The starting design was a 118-residue nanobody, modeled against the strands and adjoining loops of a bacterial DUF2283 domain-containing protein.

Target sequence: MKVKYDKEQDIVYVSFSDEPVYESDEEKPGMILDYSASGRIVGIEMLKASEQLENPSKVEYEIA

Starting nanobody: QWQLVESGGGLVQAGGSLRLSCTASGFTFSNYGMGWYRQTAGNEREWVAFIYRKGLIVYADSVKGRFTISRDNAKNTVYLQMNSLKPEDTAVYYCATGRSIARGFDSWGQGTPVTVSS

A model of the two together, with the target as the first chain:
Amino acid sequence: MKVKYDKEQDIVYVSFSDEPVYESDEEKPGMILDYSASGRIVGIEMLKASEQLENPSKVEYEIA
Amino acid sequence: QWQLVESGGGLVQAGGSLRLSCTASGFTFSNYGMGWYRQTAGNEREWVAFIYRKGLIVYADSVKGRFTISRDNAKNTVYLQMNSLKPEDTAVYYCATGRSIARGFDSWGQGTPVTVSS
């Protein structure tokens, strides 16, 4: 799983797979889900990330 | 072999309209998203509008309501209709193809300059 913050465009991207994006849907304004041809989610695109997140430059990862 | 050719740029007065076109070849156009980007002097390219292969459209806030992206898969062409132009819209406009905004782009055009005079 890869997480990228593009500060210039203010986009947070979470990639779950390197499979090509086949179809995308904007589930809520600024929240785009990317799907493979098999229907699996391959990524999440968050537009205007600094308006939606307290700190788009910080990621905390926890295994419970 | 992937080729993108922009046209329709030029000089226009503020409040005017301009329509950009981008014709693609060398790939299966209907399998890709298409986007418009612009670059002003001394700045990085910024995303303007993107249309995904299945028709999802997103715009940068600075152009929402004024610009319209569309595509014609039969002509391998994407368009940007720019209305109510402002001097701050002055830039070189680039067409790009890719699977999504966030994954980057497989090819870019040469760019078409747009100048909006006050």

All structures and outcomes described here were computed, not measured. Residues are numbered sequentially along each chain, without an antibody numbering scheme.

In the binder's CDR2 loop, Tyr52 hydrogen-bonded to target Glu45, Leu56 lay across target Ser24, Asp25, Glu26 and Ile32, and Arg53 and Lys54 met target Tyr22. In CDR3, the backbone of Ile101 and Ala102 bonded to target Glu45, while Arg99 and Arg103 touched target Val21. From the framework, Val58 rested on target Leu47 and Asp61 formed a salt bridge with target Lys48.

## Trial 1: Position 101

Mutating Ile101 to Tyr probably cost affinity, according to the prediction. Isoleucine had made a backbone hydrogen bond to target Glu45, but with tyrosine the binder could not be placed reliably. The aromatic ring may have been too bulky for the site.

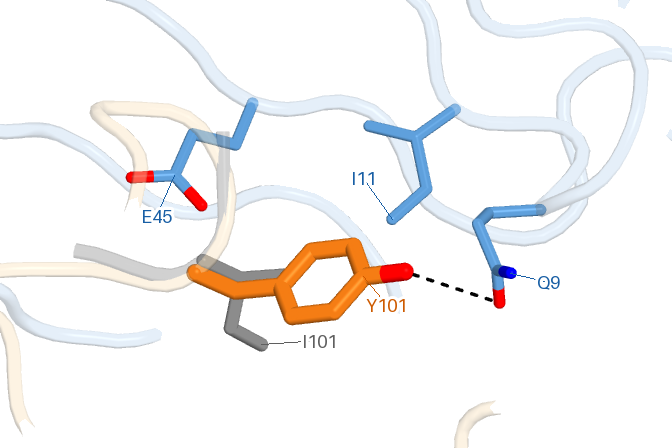
Ile101 to Tyr, with the old side chain gray, the new one orange, and target Gln9, Ile11 and Glu45 blue. Each close-up shows one of several predicted models, with close polar atoms joined by dashes; the text goes by what most predictions agree on, which may be fewer bonds.

## Trial 2: Position 101

Computed against the starting design, Ile101 to Leu was positive for binding. Leucine kept the backbone bond to target Glu45 and added contact with target Ile11. Moving the branch point away from the backbone apparently let the two aliphatic side chains meet. The mutation was carried forward.

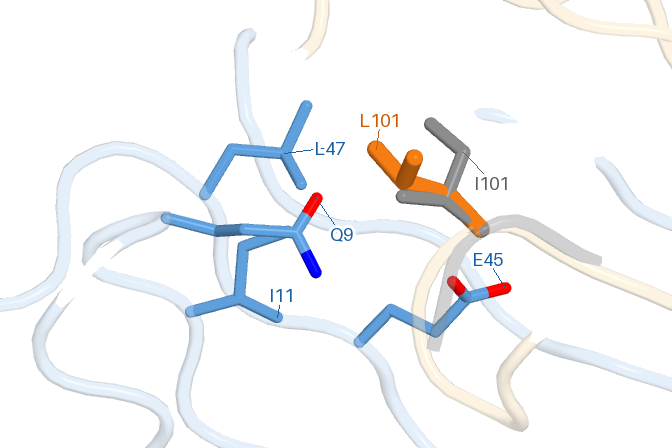
Ile101 to Leu beside target Gln9, Ile11, Glu45 and Leu47.

## Trial 3: Position 99

Predicted binding after Arg99 to Trp improved. Arginine had touched target Val21, whereas tryptophan covered target Pro20 as well. A broad indole plausibly suited this nonpolar patch, outweighing hydrogen bonds lost by binder Arg53 and Arg103. Trp99 was kept.

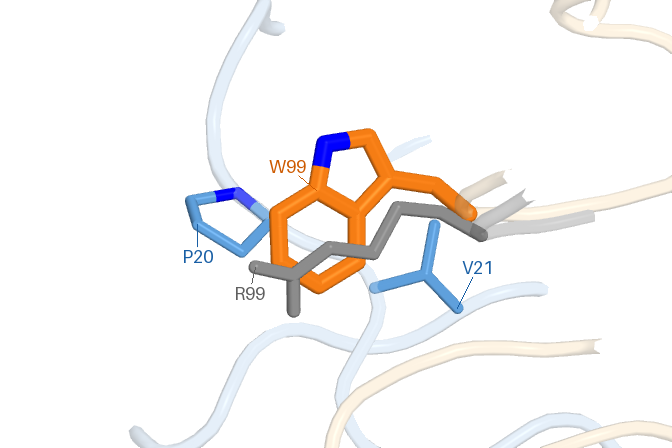
Arg99 to Trp beside target Pro20 and Val21.

## Trial 4: Position 102

Modeling suggested that, upon mutation of Ala102 to His, the binder lost much of its affinity. Alanine had nestled against target Tyr13 and Glu45, its backbone bonded to target Lys4 and Glu45. Histidine retained only the Tyr13 contact, suggesting that its ring displaced the backbone. Alanine stayed.

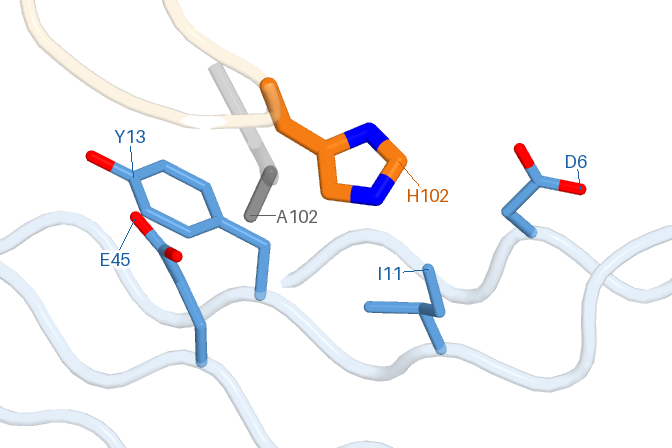
Ala102 to His beside target Asp6, Ile11, Tyr13 and Glu45.

## Trial 5: Positions 99 and 100

The likely result of Trp99 to Phe with Ser100 to Asn was a large loss in predicted affinity. The binder shifted, and Phe99 lay along target Val21 through Ser24, without the contact to target Pro20. Asn100 hydrogen-bonded to target Asp34, which serine had only grazed. Neither mutation could be blamed separately, and the pair was dropped.

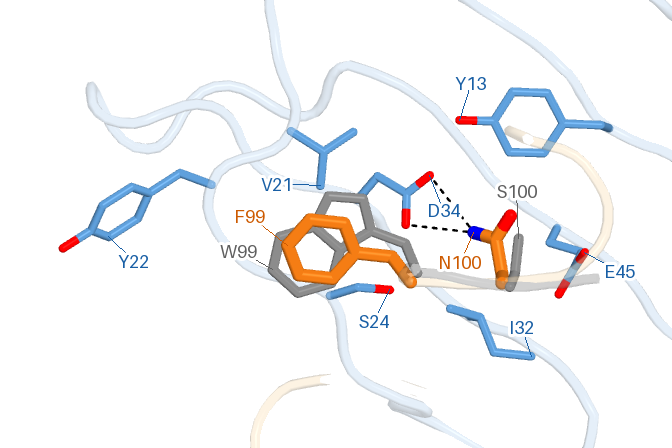
Trp99 to Phe and Ser100 to Asn near target Val21, Tyr22, Asp34 and Glu45, with the old binder laid onto the new pose.

## Trial 6: Positions 54 and 100

Against the best design so far, Lys54 to Arg with Ser100 to Asn was computed to favor binding. Arginine reproduced lysine's contacts with target Tyr22 and Glu23. Asparagine, reaching farther than serine, hydrogen-bonded to target Tyr13 and Asp34 and lay against target Asp34 and Glu45. An amide can both donate and accept hydrogen bonds, which may suit this polar site, although its contribution was not isolated. Both mutations were kept.

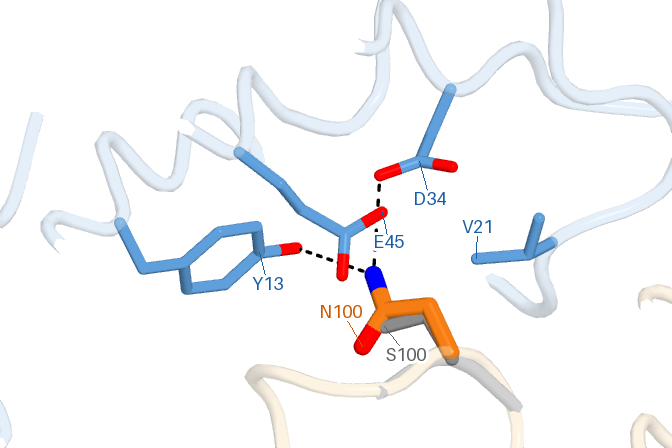
Ser100 to Asn beside target Tyr13, Val21, Asp34 and Glu45.

## Trial 7: Position 102

After Ala102 to Leu, predicted binding deteriorated sharply. Leucine touched target Asp6, Ile11 and Tyr13 but gave up the backbone bonds to target Lys4 and Glu45. As with histidine, extra bulk seemed to prevent close backbone approach. The mutation was rejected.

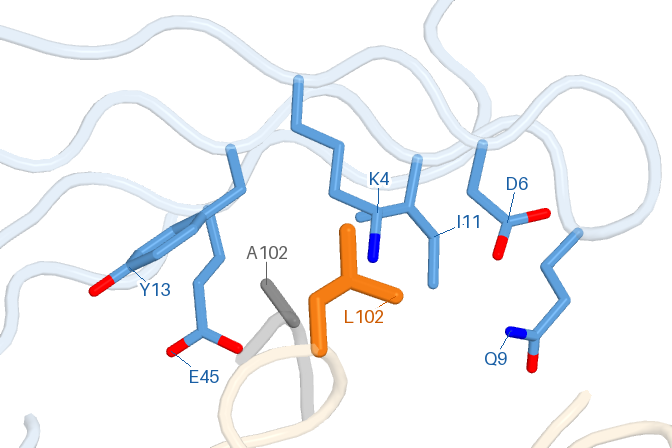
Ala102 to Leu among target Lys4, Asp6, Ile11, Tyr13 and Glu45.

## Trial 8: Positions 53 and 54

Modeling suggested that, with Arg53 to Phe and Arg54 to Phe, the binder lost affinity heavily. Both arginines had rested on target Tyr22, and Arg54 had hydrogen-bonded to it, which a phenylalanine side chain cannot do. No dependable pose emerged, so the cause remained uncertain. Both arginines stayed.

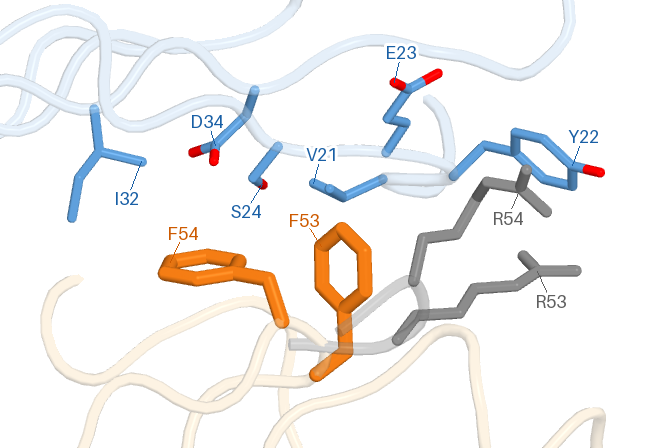
Arg53 to Phe and Arg54 to Phe near target Val21, Tyr22, Glu23 and Ser24.

## Trial 9: Position 53

Arg53 to Ala probably made no real difference to predicted affinity. Alanine scarcely reached target Tyr22, on which arginine had leaned, so that contact appeared to contribute little. The best design so far kept Arg53.

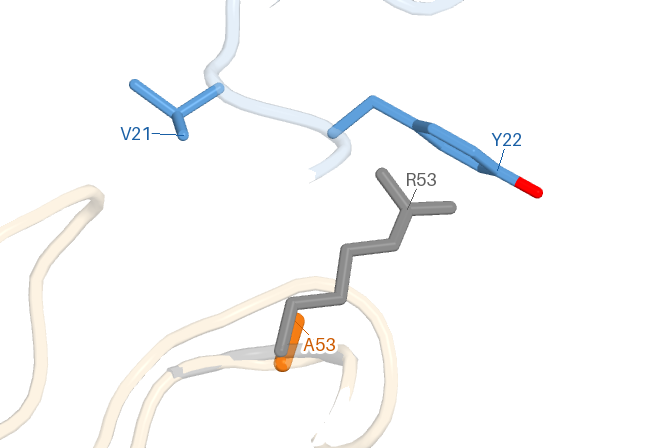
Arg53 to Ala beside target Val21 and Tyr22.

## Trial 10: Position 103

Computed against the best design so far, Arg103 to Glu was neutral for binding. Hydrogen bonds to the backbone of target Asp18 and Glu19 gave way to one from the binder's backbone to target Lys4, while contact with target Tyr13 persisted. Positive charge therefore seemed inessential here, but Arg103 was retained.

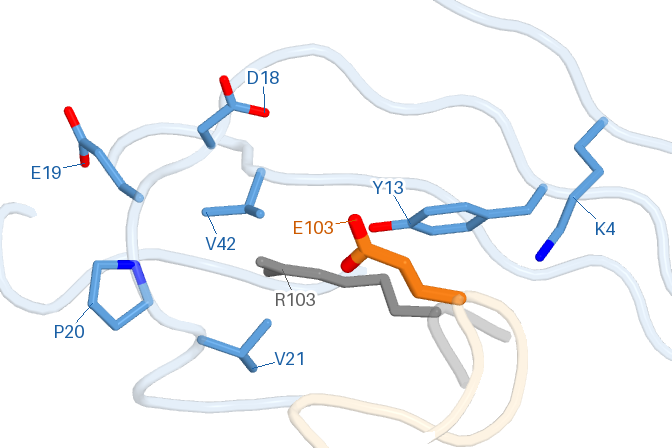
Arg103 to Glu near target Lys4, Tyr13, Asp18 and Glu19.

## Trial 11: Position 105

Modeled binding after Phe105 to Met improved. Neither side chain at this CDR3 position made lasting contact with the target. Binder Arg103 gained packing against target Asp18, but the contacts did not clearly explain the result. Met105 was carried forward.

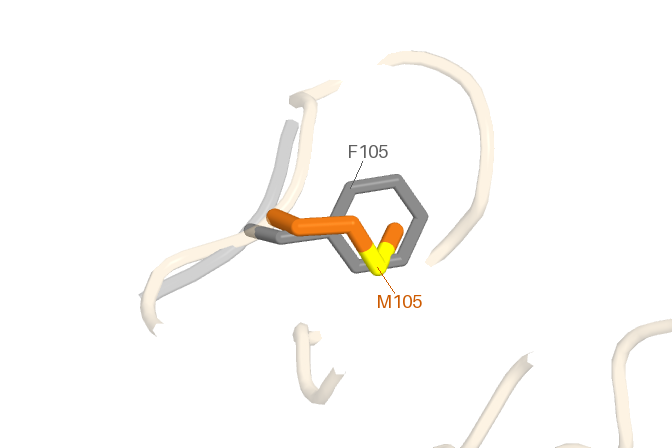
Phe105 to Met, with no target residue close enough to be drawn.

## Trial 12: Position 54

Modeling suggested that, upon mutation of Arg54 to Ala, the binder retained its affinity. Alanine still touched target Glu23 but lost both the hydrogen bond and the packing with target Tyr22. These may have been dispensable, or offset by new backbone bonds from binder Arg45 and Trp47 to target Gln9. Arg54 stayed.

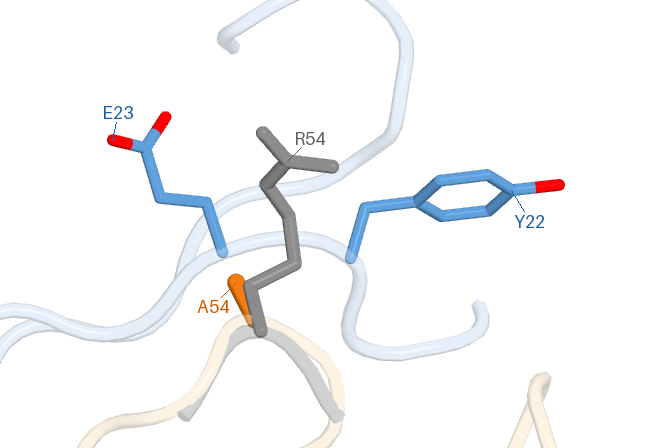
Arg54 to Ala beside target Tyr22 and Glu23.

## Trial 13: Positions 31 and 56

For Asn31 to Arg with Leu56 to Val, the prediction pointed to a large loss in affinity. In CDR1, asparagine had only brushed target Val21, and arginine now bonded to the backbone of target Tyr22. The pose moved, and of leucine's partners, target Ser24, Asp25, Glu26 and Ile32, valine kept only Glu26. The shorter side chain may have loosened CDR2, though the two effects were not separated. Neither mutation was kept.

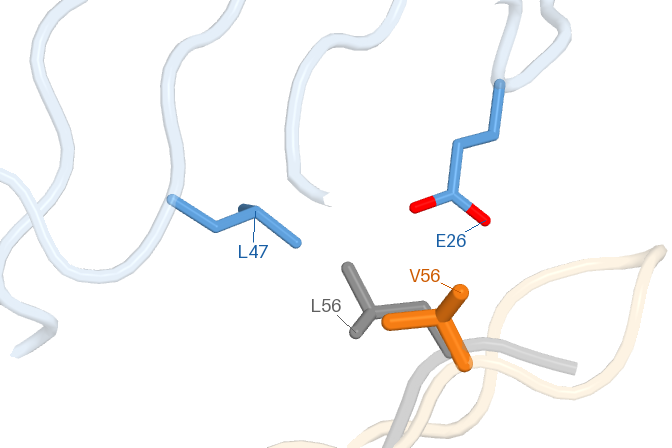
Leu56 to Val near target Glu26 and Leu47, with the old binder laid onto the new pose.

## Trial 14: Position 58

Relative to the best design so far, Val58 to Asn was computed to be strongly negative for binding. Valine's contact with target Leu47 was replaced by a hydrogen bond to the backbone of target Gln9, and the binder changed position. A polar amide was presumably a poor partner for the target's leucine. Valine stayed.

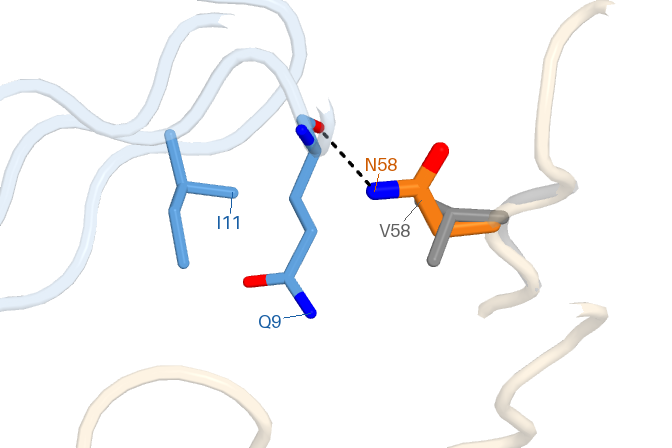
Val58 to Asn near target Gln9 and Ile11, with the old binder laid onto the new pose.

## Trial 15: Position 101

Following Leu101 to Asp, predicted binding deteriorated greatly. Leucine had packed against target Ile11 and bonded through its backbone to target Glu45, whereas aspartate yielded no trustworthy pose. A carboxylate would plausibly be unwelcome beside both a hydrophobic and an acidic neighbor. Leucine was retained.

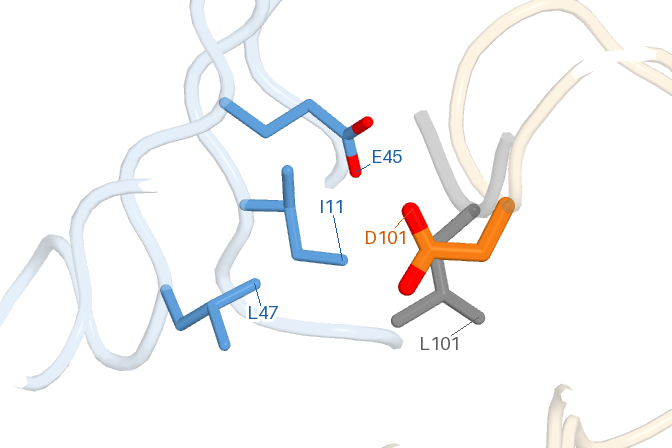
Leu101 to Asp beside target Ile11, Glu45 and Leu47.

## Trial 16: Position 53

Modeling suggested that Arg53 to Ala, now in the design carrying Met105, left affinity about the same. Contact with target Tyr22 again dwindled, supporting the view that this arginine mattered little. The mutation was not adopted.

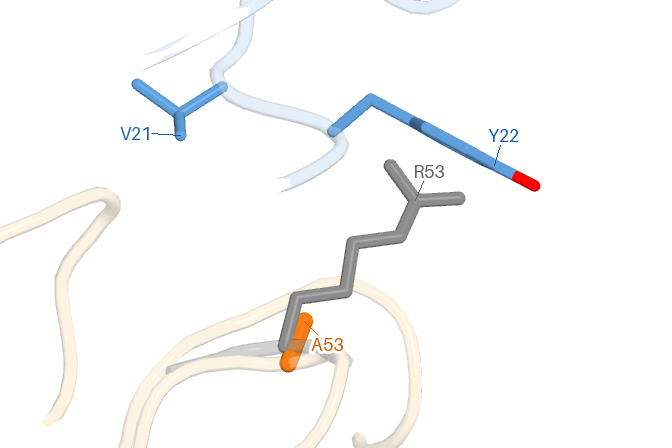
Arg53 to Ala next to target Val21 and Tyr22.

## Trial 17: Positions 100 and 101

The expected result of Asn100 to Val with Leu101 to Asn was a large loss in affinity. Val100 touched target Val21, Asp34 and Glu45 but lacked the hydrogen bonds to target Tyr13 and Asp34. Asn101 hardly reached target Ile11 or Glu45. Reversing the polar and nonpolar pattern may have mismatched both sites, although either mutation could have dominated. Both were discarded.

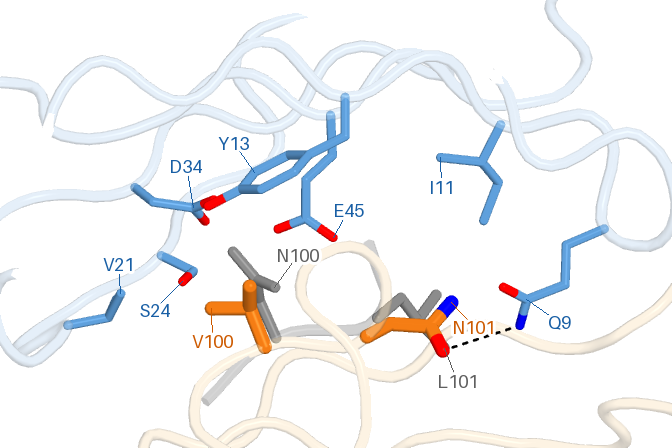
Asn100 to Val and Leu101 to Asn near target Ile11, Tyr13, Val21, Asp34 and Glu45.

## Trial 18: Position 102

Computed against the best design so far, which now included Met105, Ala102 to Leu was again strongly negative for binding. This time no reliable placement was found. The result was consistent with a need for a small side chain where the backbone met target Lys4 and Glu45, and alanine stayed.

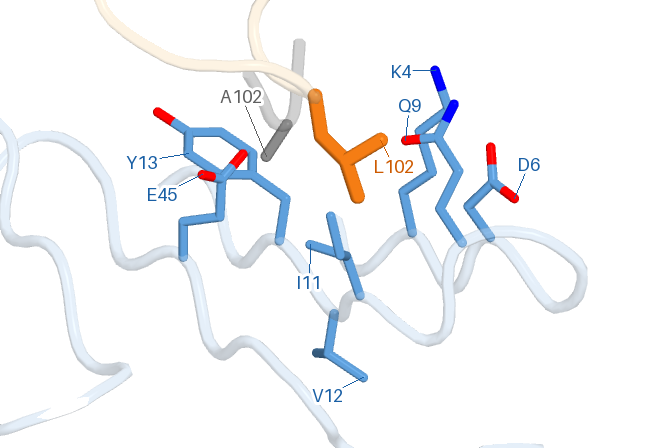
Ala102 to Leu near target Lys4, Asp6, Ile11, Tyr13 and Glu45.

## Trial 19: Positions 52 and 99

After Tyr52 to Arg with Trp99 to Tyr, predicted binding deteriorated. Tyr52 had packed against target Ser24, Ile32 and Glu45 and hydrogen-bonded to the last. Arginine kept the Ile32 contact, bonded to target Ser24 and formed salt bridges with target Asp34 and Glu45, while Tyr99 still met target Pro20 and Val21. The cost of burying charge, or the smaller ring at 99, might have been responsible, but the contacts did not settle it. The pair was rejected.

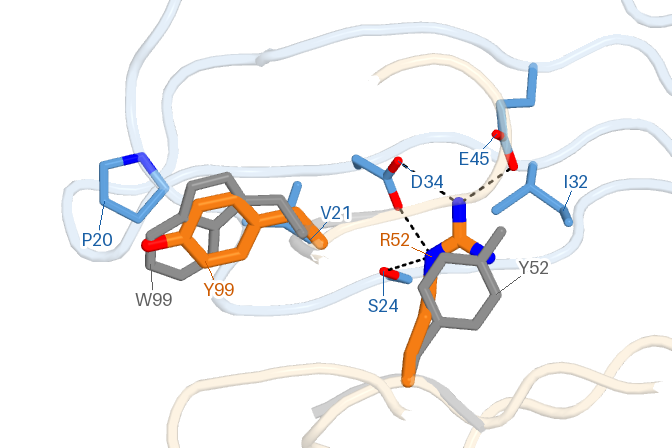
Tyr52 to Arg and Trp99 to Tyr near target Pro20, Val21, Ser24, Ile32, Asp34 and Glu45.

## The final design and what the target favors

The best design overall came from trial 11 and was predicted to bind far better than the start. It carried Lys54 to Arg, Arg99 to Trp, Ser100 to Asn, Ile101 to Leu and Phe105 to Met.

Final sequence: QWQLVESGGGLVQAGGSLRLSCTASGFTFSNYGMGWYRQTAGNEREWVAFIYRRGLIVYADSVKGRFTISRDNAKNTVYLQMNSLKPEDTAVYYCATGWNLARGMDSWGQGTPVTVSS

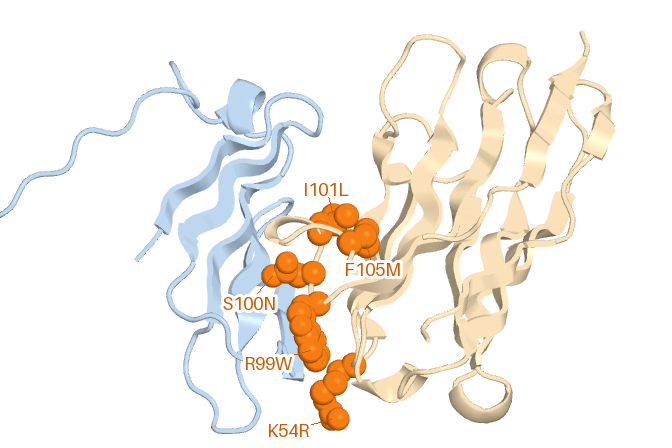
The final complex, with the target pale blue, the binder pale orange, and side chains that differ from the start as orange spheres.

The predictions favored a CDR3 matched to the target residue by residue. Tryptophan at 99 covered target Pro20 and Val21, leucine at 101 met target Ile11, and a small alanine at 102 apparently let the backbone reach target Lys4 and Glu45. Asparagine at 100 supplied hydrogen bonds to target Tyr13 and Asp34, although it was never tested alone. Methionine was preferred at 105 for reasons that remained unclear.

Outside CDR3, the predictions favored a nonpolar valine at 58 against target Leu47. On the weaker evidence of paired mutations, they also favored keeping binder Tyr52 and Leu56 over target Ser24 and Ile32. Binder positions 53 and 54 each tolerated alanine, and 103 tolerated glutamate. The predictions argued against bulk at 102, tyrosine or aspartate at 101, a polar amide at 58, and phenylalanines at 53 and 54 together.